# Fitting an antibody to a cysteine loop of mercuric reductase

How does an antibody grip a surface with so few large side chains? This site on bacterial mercuric reductase is mostly glycine, serine and cysteine, so much of what it offers is polar backbone, which is costly to bury without hydrogen-bond partners. All structures and effects on binding here are computed from a model's assessment of the interface, not measured.

Target: MTIELTVSGMSCGGCAASLQKALLAQPAVSTASVDFASSKAVIESELSKAELIALIEAKGFSAS

Starting antibody Fv: VH: QVQLVQSGAEVKKPGASVKVSCKAFGYTFTKHYLHWVRQAPGQGLEWVGWIDPETGVANYAQKFQGRVTMTRDTSISTAYMELSRLRSDDTAVYYCARVDAERSVIDIWGQGTMVTVSS VL: DIQMTQSPSSVSASVGDRVTIACRASESIDKYLNWYQQRPGKAPQLLIYAADNLESGVPSRFSGSGSGTDFTLTINSLQPEDFATYYCQQHSDLPLTFGGGTKLEIK

In silico complex, binder last:
């Protein structure tokens, strides 16, 4: 399923790219796109919204 | 002129708390993330965390989880960092630092606040 | 976490000298590398961002180069006011991390 999240705390130049790489490293994630300008992460995975938020928060960001 | 002005030096005993303020001038306070960074005497720079002044959302480096709280008051364009259960190795200068929204780099630093923790 | 290794830890040089400071990242940070100058008793100031872009108001004797893992700050024709400590800092990922600093002493 595809979930769209708003990400806050991308307070560094490579933050969006680094988060995207971390999401794509998850076995359950098929695709992930993190856009710095819109602050959106669009994720196709087998994970729930809560699980995706936990992953993003573990990287030092916030999601909703 | 863009400027961050921090509160004055503090002397604390172990186990106490300290709250450092950082007032922003010359820009829209809510449009720029702030980082907090500390520097122990004669040492390098260590990241403490970030706050989004618009929402008040913050996140902290793992070593400070549970001891640090970052807040702000948008009505006076001021950010705060509170560090609790102080110990001697928390002695450092604490800086607030603004992220330039366009370049996503720290471009402006406050003057620093010396926090001394001694018995 | 991305570790930043900076060398040398200190250097002593004369006015007019060329000084080179190295910074290495533990993994690729592309060009997400800043350089800061910290004069004694003062806050850091941005010198260079994105590895090789000079911050406004910084003298042209400062320059940066590099990408990936290896970066260099160069000061051409060293001046007395360049006595300071210099830090590299990656902004590719959180936590933000800094090099250990290079203290430049002017003879």

Numbering is sequential along each chain. Antibody residues are marked heavy or light, and unmarked residues belong to the target. Each variant is made from, and compared with, the best design so far.

## The light-chain loops and heavy CDR-H3

What does light S92->Y do in CDR-L3, where the serine's backbone hydrogen-bonds to target S18?

Result: Affinity is expected to stay about the same, so serine remains. Tyrosine keeps that bond, lies against G14 and S18 and adds a backbone bond to C15. Packing lost elsewhere, at C12 and C15, may offset these gains.

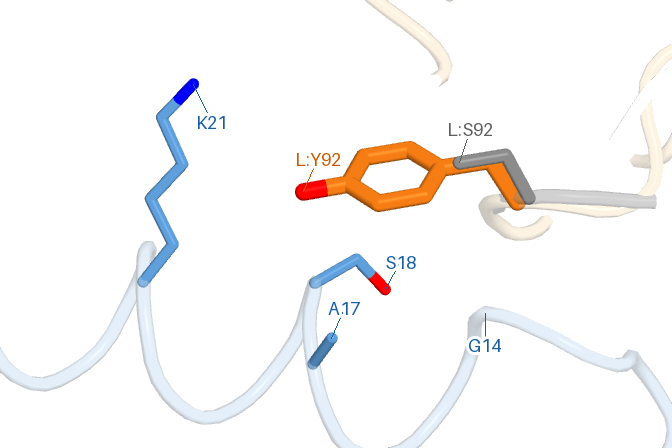
Light S92->Y, with the old side chain gray, the new one orange, and target G14, A17, S18 and K21 blue. These views use one predicted model apiece and draw its polar contacts as dashes; the text follows the consensus of the predictions, so the two can differ.

Heavy V99 in CDR-H3 rests against target S11. What follows from heavy V99->D?

Result: The substitution is computed to be strongly unfavorable and is dropped. No reliable bound structure emerges, though burying a charge beside S11 is a plausible cause.

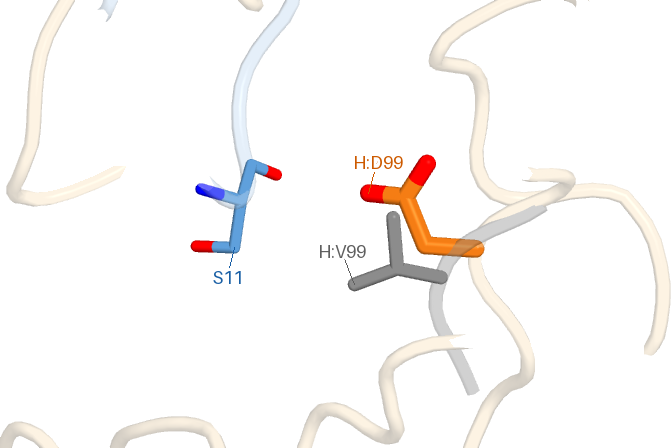
Heavy V99->D beside target S11.

In CDR-L1, light Y32 touches target G13 and G14 and hydrogen-bonds to the G13 backbone. How does light Y32->F fare?

Result: It is computed to be roughly neutral, and tyrosine stays. Phenylalanine keeps the packing without the hydrogen bond, suggesting that the hydroxyl contributes little.

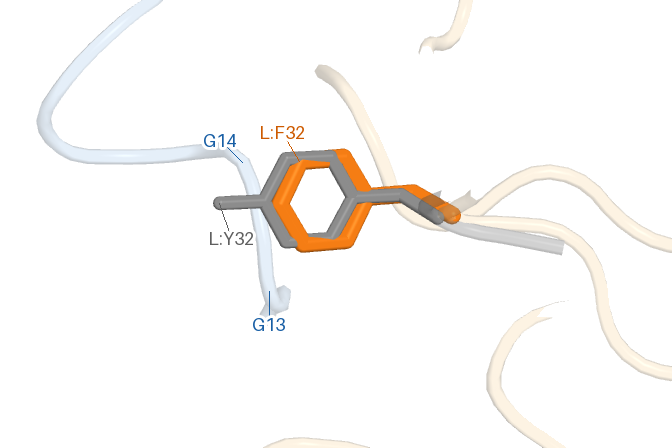
Light Y32->F beside target G13 and G14.

Light H91 in CDR-L3 bonds backbone to backbone with target G13 and G14, and its side chain also bonds to G13. What does light H91->N change?

Result: It is expected to enhance affinity greatly and becomes the best design so far. Asparagine keeps the backbone bonds, gives up the side-chain bond and settles against C12. The smaller residue probably fits the loop more closely.

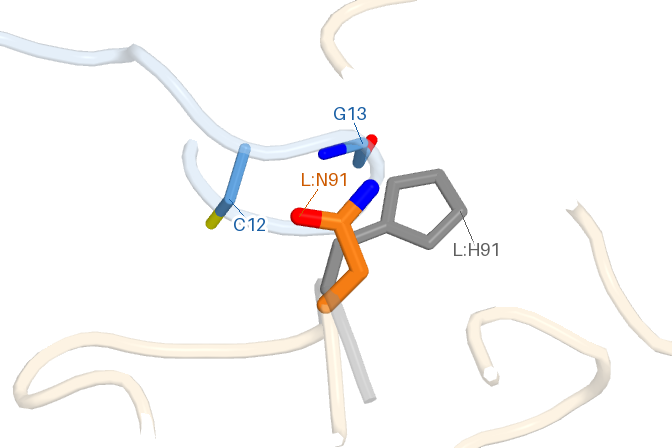
Light H91->N beside target C12 and G13.

Heavy Y33 in CDR-H1 covers target G9 and S11 and bonds to the G9 backbone, while light N91 meets C12, G13 and G14. What about heavy Y33->V / light N91->D?

Result: The pair is computed to be strongly unfavorable and is set aside. Valine reaches only S11, and heavy H35 and heavy W50 lose hydrogen bonds, although aspartate adds one to G13. This variant alone cannot separate the two substitutions.

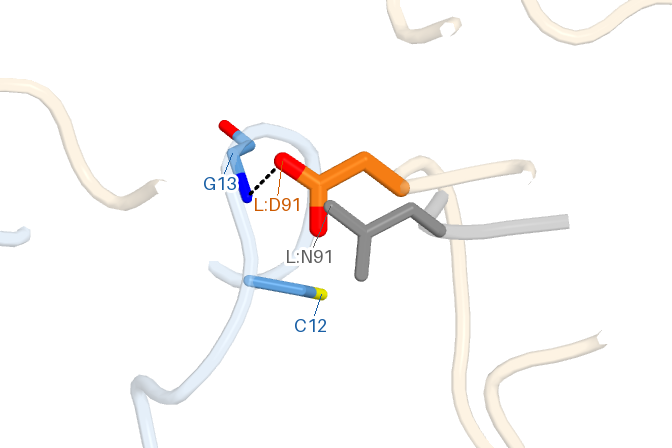
Light N91->D, from the paired variant, beside target C12 and G13.

With light N91 in place, the backbone of light S92 bonds to target C15 and S18. What does light S92->Y do here?

Result: Little change in affinity is expected, and serine is retained. Tyrosine preserves both bonds, and its added contact with G14 and S18 apparently counts for little.

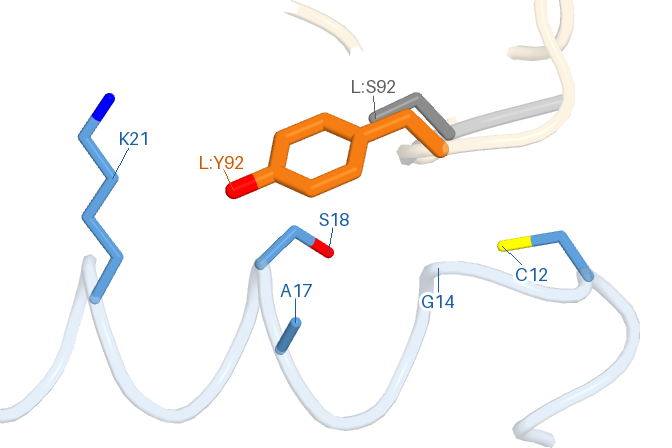
Light S92->Y near target C12, G14, A17, S18 and K21.

How does heavy V99->Y / light N91->Y fare, replacing side chains that touch target S11 and C12, respectively?

Result: It is expected to reduce affinity sharply and is not kept. Both rings contact C12, while heavy S104 loses its contact with C12 and its backbone bond to G13. Crowding seems likely, but neither ring can be blamed individually.

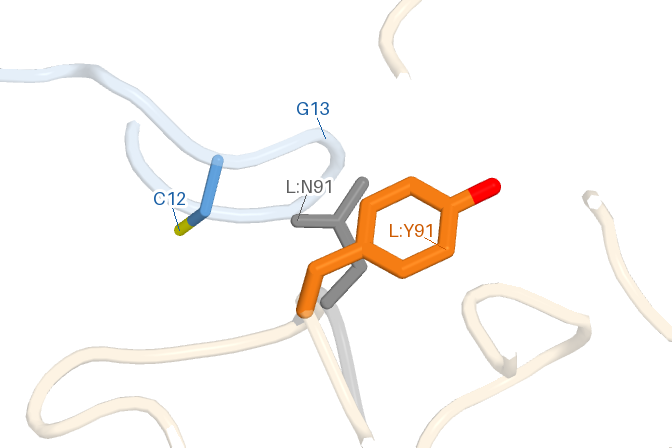
Light N91->Y beside target C12 and G13.

What does light N91->D do by itself, where asparagine touches target C12 and bonds to G13 and G14?

Result: Computed to be favorable, it becomes the best design so far. Aspartate keeps those contacts and adds a side-chain hydrogen bond to the G13 backbone, amid small gains and losses nearby. A short carboxylate probably suits the backbone NH there. This also points to heavy Y33->V as the damaging half of the earlier pair.

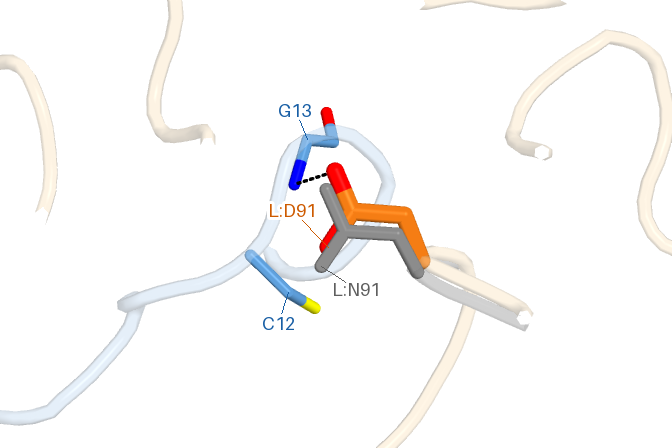
Light N91->D beside target C12 and G13.

## Around the target's S11 and phenylalanines

Heavy D52 in CDR-H2 only grazes target S8, while heavy S104 in CDR-H3 touches C12 and F36 and shares a backbone bond with G13. What comes of heavy D52->A / heavy S104->L?

Result: The pair is expected to enhance affinity, and both substitutions are carried forward. Their own contacts hardly change, but light L96 now meets C12 and heavy N59 regains a bond to the F61 backbone. Better nonpolar packing or removal of a peripheral charge could be responsible.

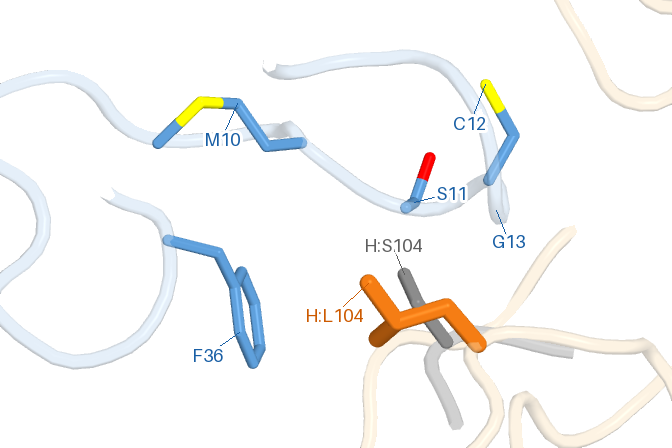
Heavy S104->L among target M10, S11, C12, G13 and F36.

Light L94 in CDR-L3 nestles against target C15, G60 and F61. What is the effect of light L94->S?

Result: A large reduction in affinity is expected, so leucine stays. Serine merely brushes K59, and heavy H35 and heavy W50 lose hydrogen bonds. Filling this hydrophobic patch probably steadies the neighboring contacts too.

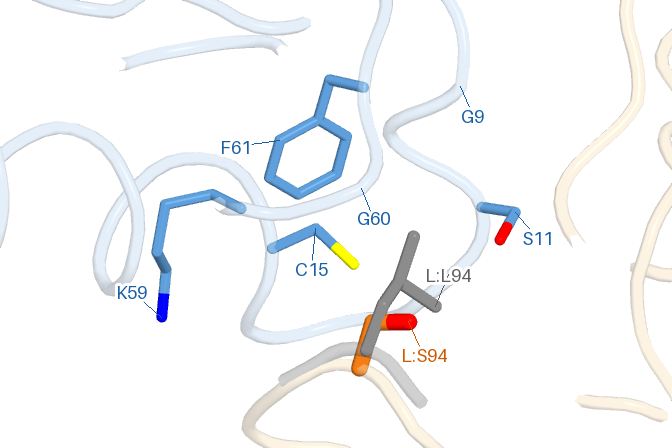
Light L94->S near target C15, K59, G60 and F61.

What happens with heavy V99->T, which puts a hydroxyl in place of a methyl on the side chain touching target S11?

Result: It is computed to be unfavorable and is left out. Despite its similar shape, threonine scarcely contacts S11, suggesting that this position prefers a nonpolar surface.

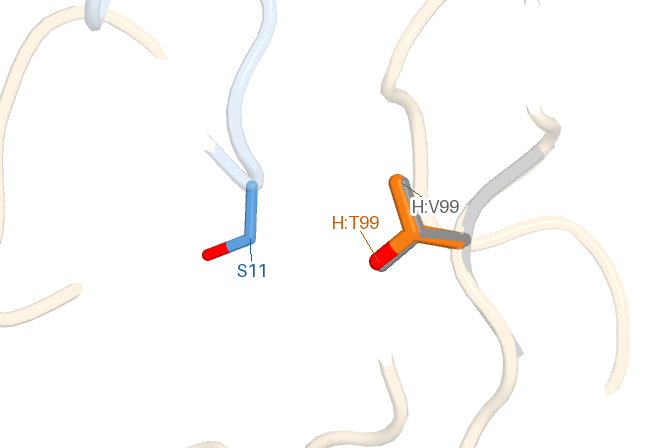
Heavy V99->T beside target S11.

Heavy H35 in CDR-H1 hydrogen-bonds to both the backbone and side chain of target S11. How does heavy H35->N compare?

Result: This variant is computed to be strongly unfavorable, and histidine remains. Both bonds disappear, and heavy Y33 loses contact with M10. Asparagine is polar too, but is probably too short to bridge the gap.

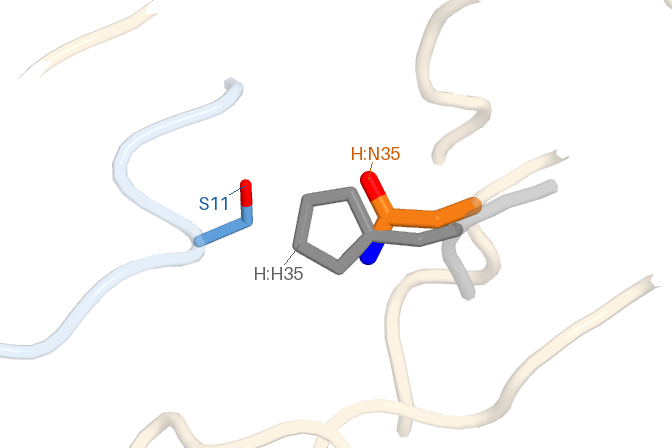
Heavy H35->N beside target S11.

Heavy L104 lies against target C12 and F36, with a backbone bond to G13. What does heavy L104->N bring?

Result: Affinity is expected to be about unchanged, and leucine is kept. Asparagine preserves those contacts, touches S11 and bonds to the M10 and C12 backbones. The new bonds may just repay the cost of burying an amide.

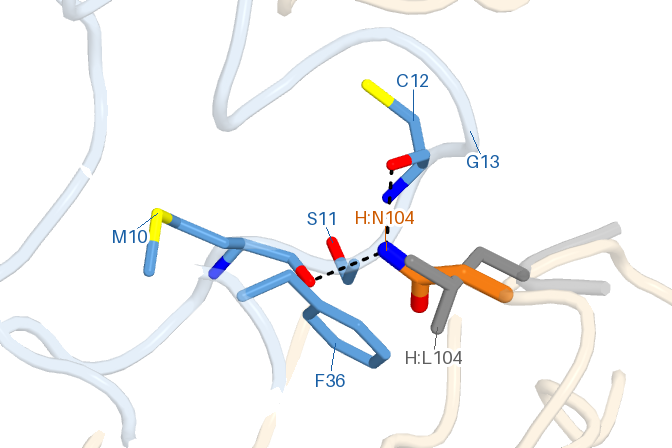
Heavy L104->N among target M10, S11, C12, G13 and F36.

What if heavy V99->N replaces the valine resting on target S11?

Result: It is expected to reduce affinity, so valine stays. Asparagine still touches S11, so that contact does not explain the loss, though light S92 loses a bond to S18. As with aspartate and threonine, burying a polar group is the likely penalty.

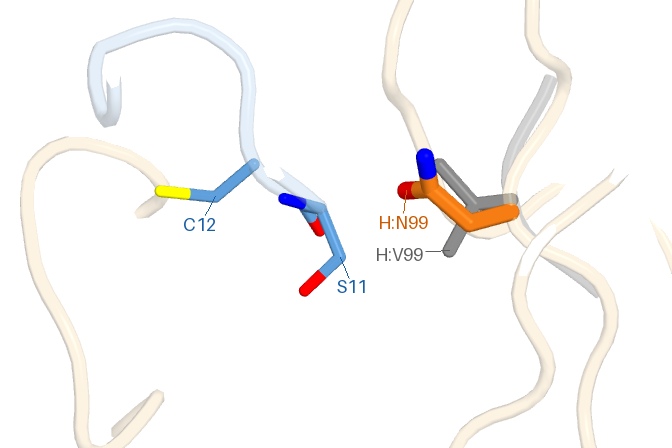
Heavy V99->N beside target S11 and C12.

## The heavy and light flanks of the site

Heavy Y33 spans target G9, M10 and S11, and light L94 covers C15, G60 and F61. What follows from heavy Y33->V / light L94->S?

Result: The combination is computed to be strongly unfavorable and is discarded. The complex cannot be modelled with confidence, which fits the earlier signs that each substitution removes important packing.

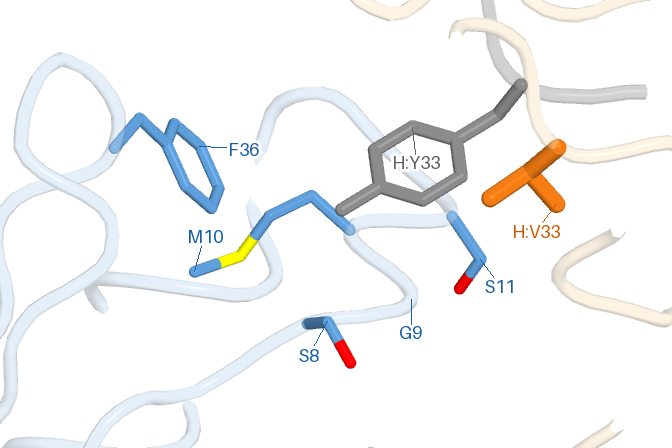
Heavy Y33->V near target S8, G9, M10, S11 and F36.

Light S92 now bonds to target S18 through both backbone and side chain. How does light S92->Y behave in this setting?

Result: It is computed to be about neutral and is not adopted. Tyrosine trades the side-chain bond for contact with G14 and S18 and a backbone bond to C15, apparently an even exchange.

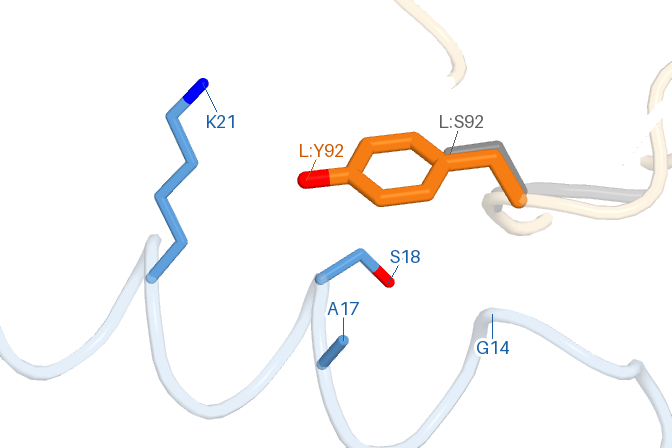
Light S92->Y near target G14, A17, S18 and K21.

What does heavy Y33->I / heavy L104->W do, where tyrosine covers target G9 through S11 and leucine meets C12 and F36?

Result: The pair is expected to reduce affinity greatly and is rejected. The antibody is modelled in a different position, with isoleucine on A54 and tryptophan on L47, E51 and L55. Loss of the tyrosine, the added bulk or both may spoil the original fit.

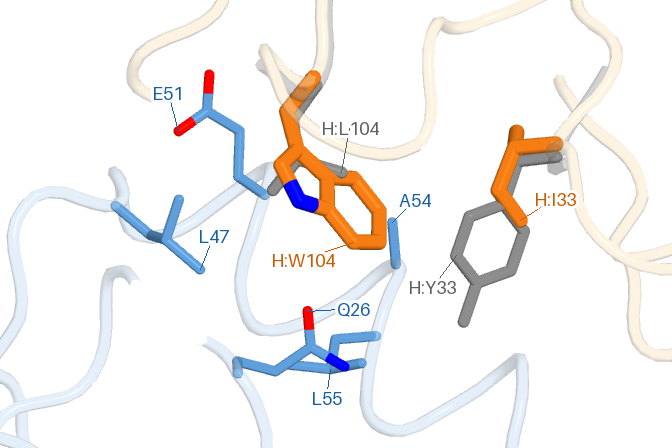
Heavy Y33->I / heavy L104->W, with the old binder laid onto the new pose, near target Q26, L47, E51, A54 and L55.

## The whole interface

The best design overall carries heavy D52->A / heavy S104->L / light H91->D. Its interface is confidently predicted, and its affinity is expected to be much higher than that of the start.

Final design: VH: QVQLVQSGAEVKKPGASVKVSCKAFGYTFTKHYLHWVRQAPGQGLEWVGWIAPETGVANYAQKFQGRVTMTRDTSISTAYMELSRLRSDDTAVYYCARVDAERLVIDIWGQGTMVTVSS VL: DIQMTQSPSSVSASVGDRVTIACRASESIDKYLNWYQQRPGKAPQLLIYAADNLESGVPSRFSGSGSGTDFTLTINSLQPEDFATYYCQQDSDLPLTFGGGTKLEIK

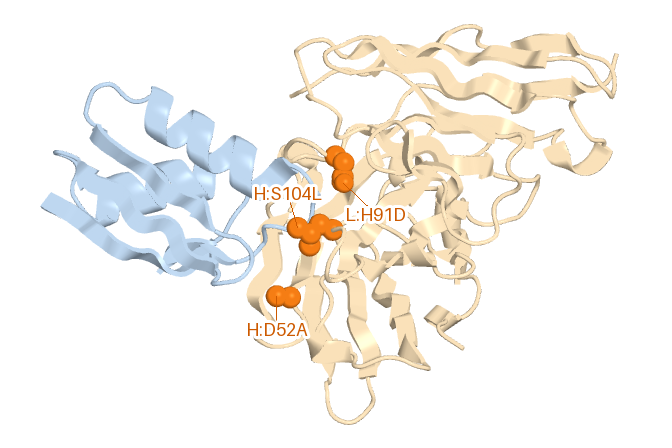
The final complex, with the target pale blue, the binder pale orange and side chains that differ from the start as orange spheres.

What does this target want from a binder? The predictions favor hydrogen bonds to the backbone of its cysteine loop, surrounded by close packing. At light position 91 they favor a compact acceptor facing C12 and G13, with aspartate ahead of asparagine and both well ahead of histidine. Around S11 they favor the ring of heavy Y33, the hydrogen bonds of heavy H35 and a small nonpolar heavy V99. Light L94 supplies the hydrophobic cover for C15 and F61.

Heavy position 104 accepts leucine or asparagine, light 92 serine or tyrosine, and light 32 tyrosine or phenylalanine. Heavy W50, heavy N59 and the salt bridge from light D93 to K59 belong to the modelled interface, but no variant changes those residues.

The predictions argue against polar or charged residues at heavy 99, against shortening heavy Y33, heavy H35 or light L94, and against placing large rings at heavy 99 and light 91 together.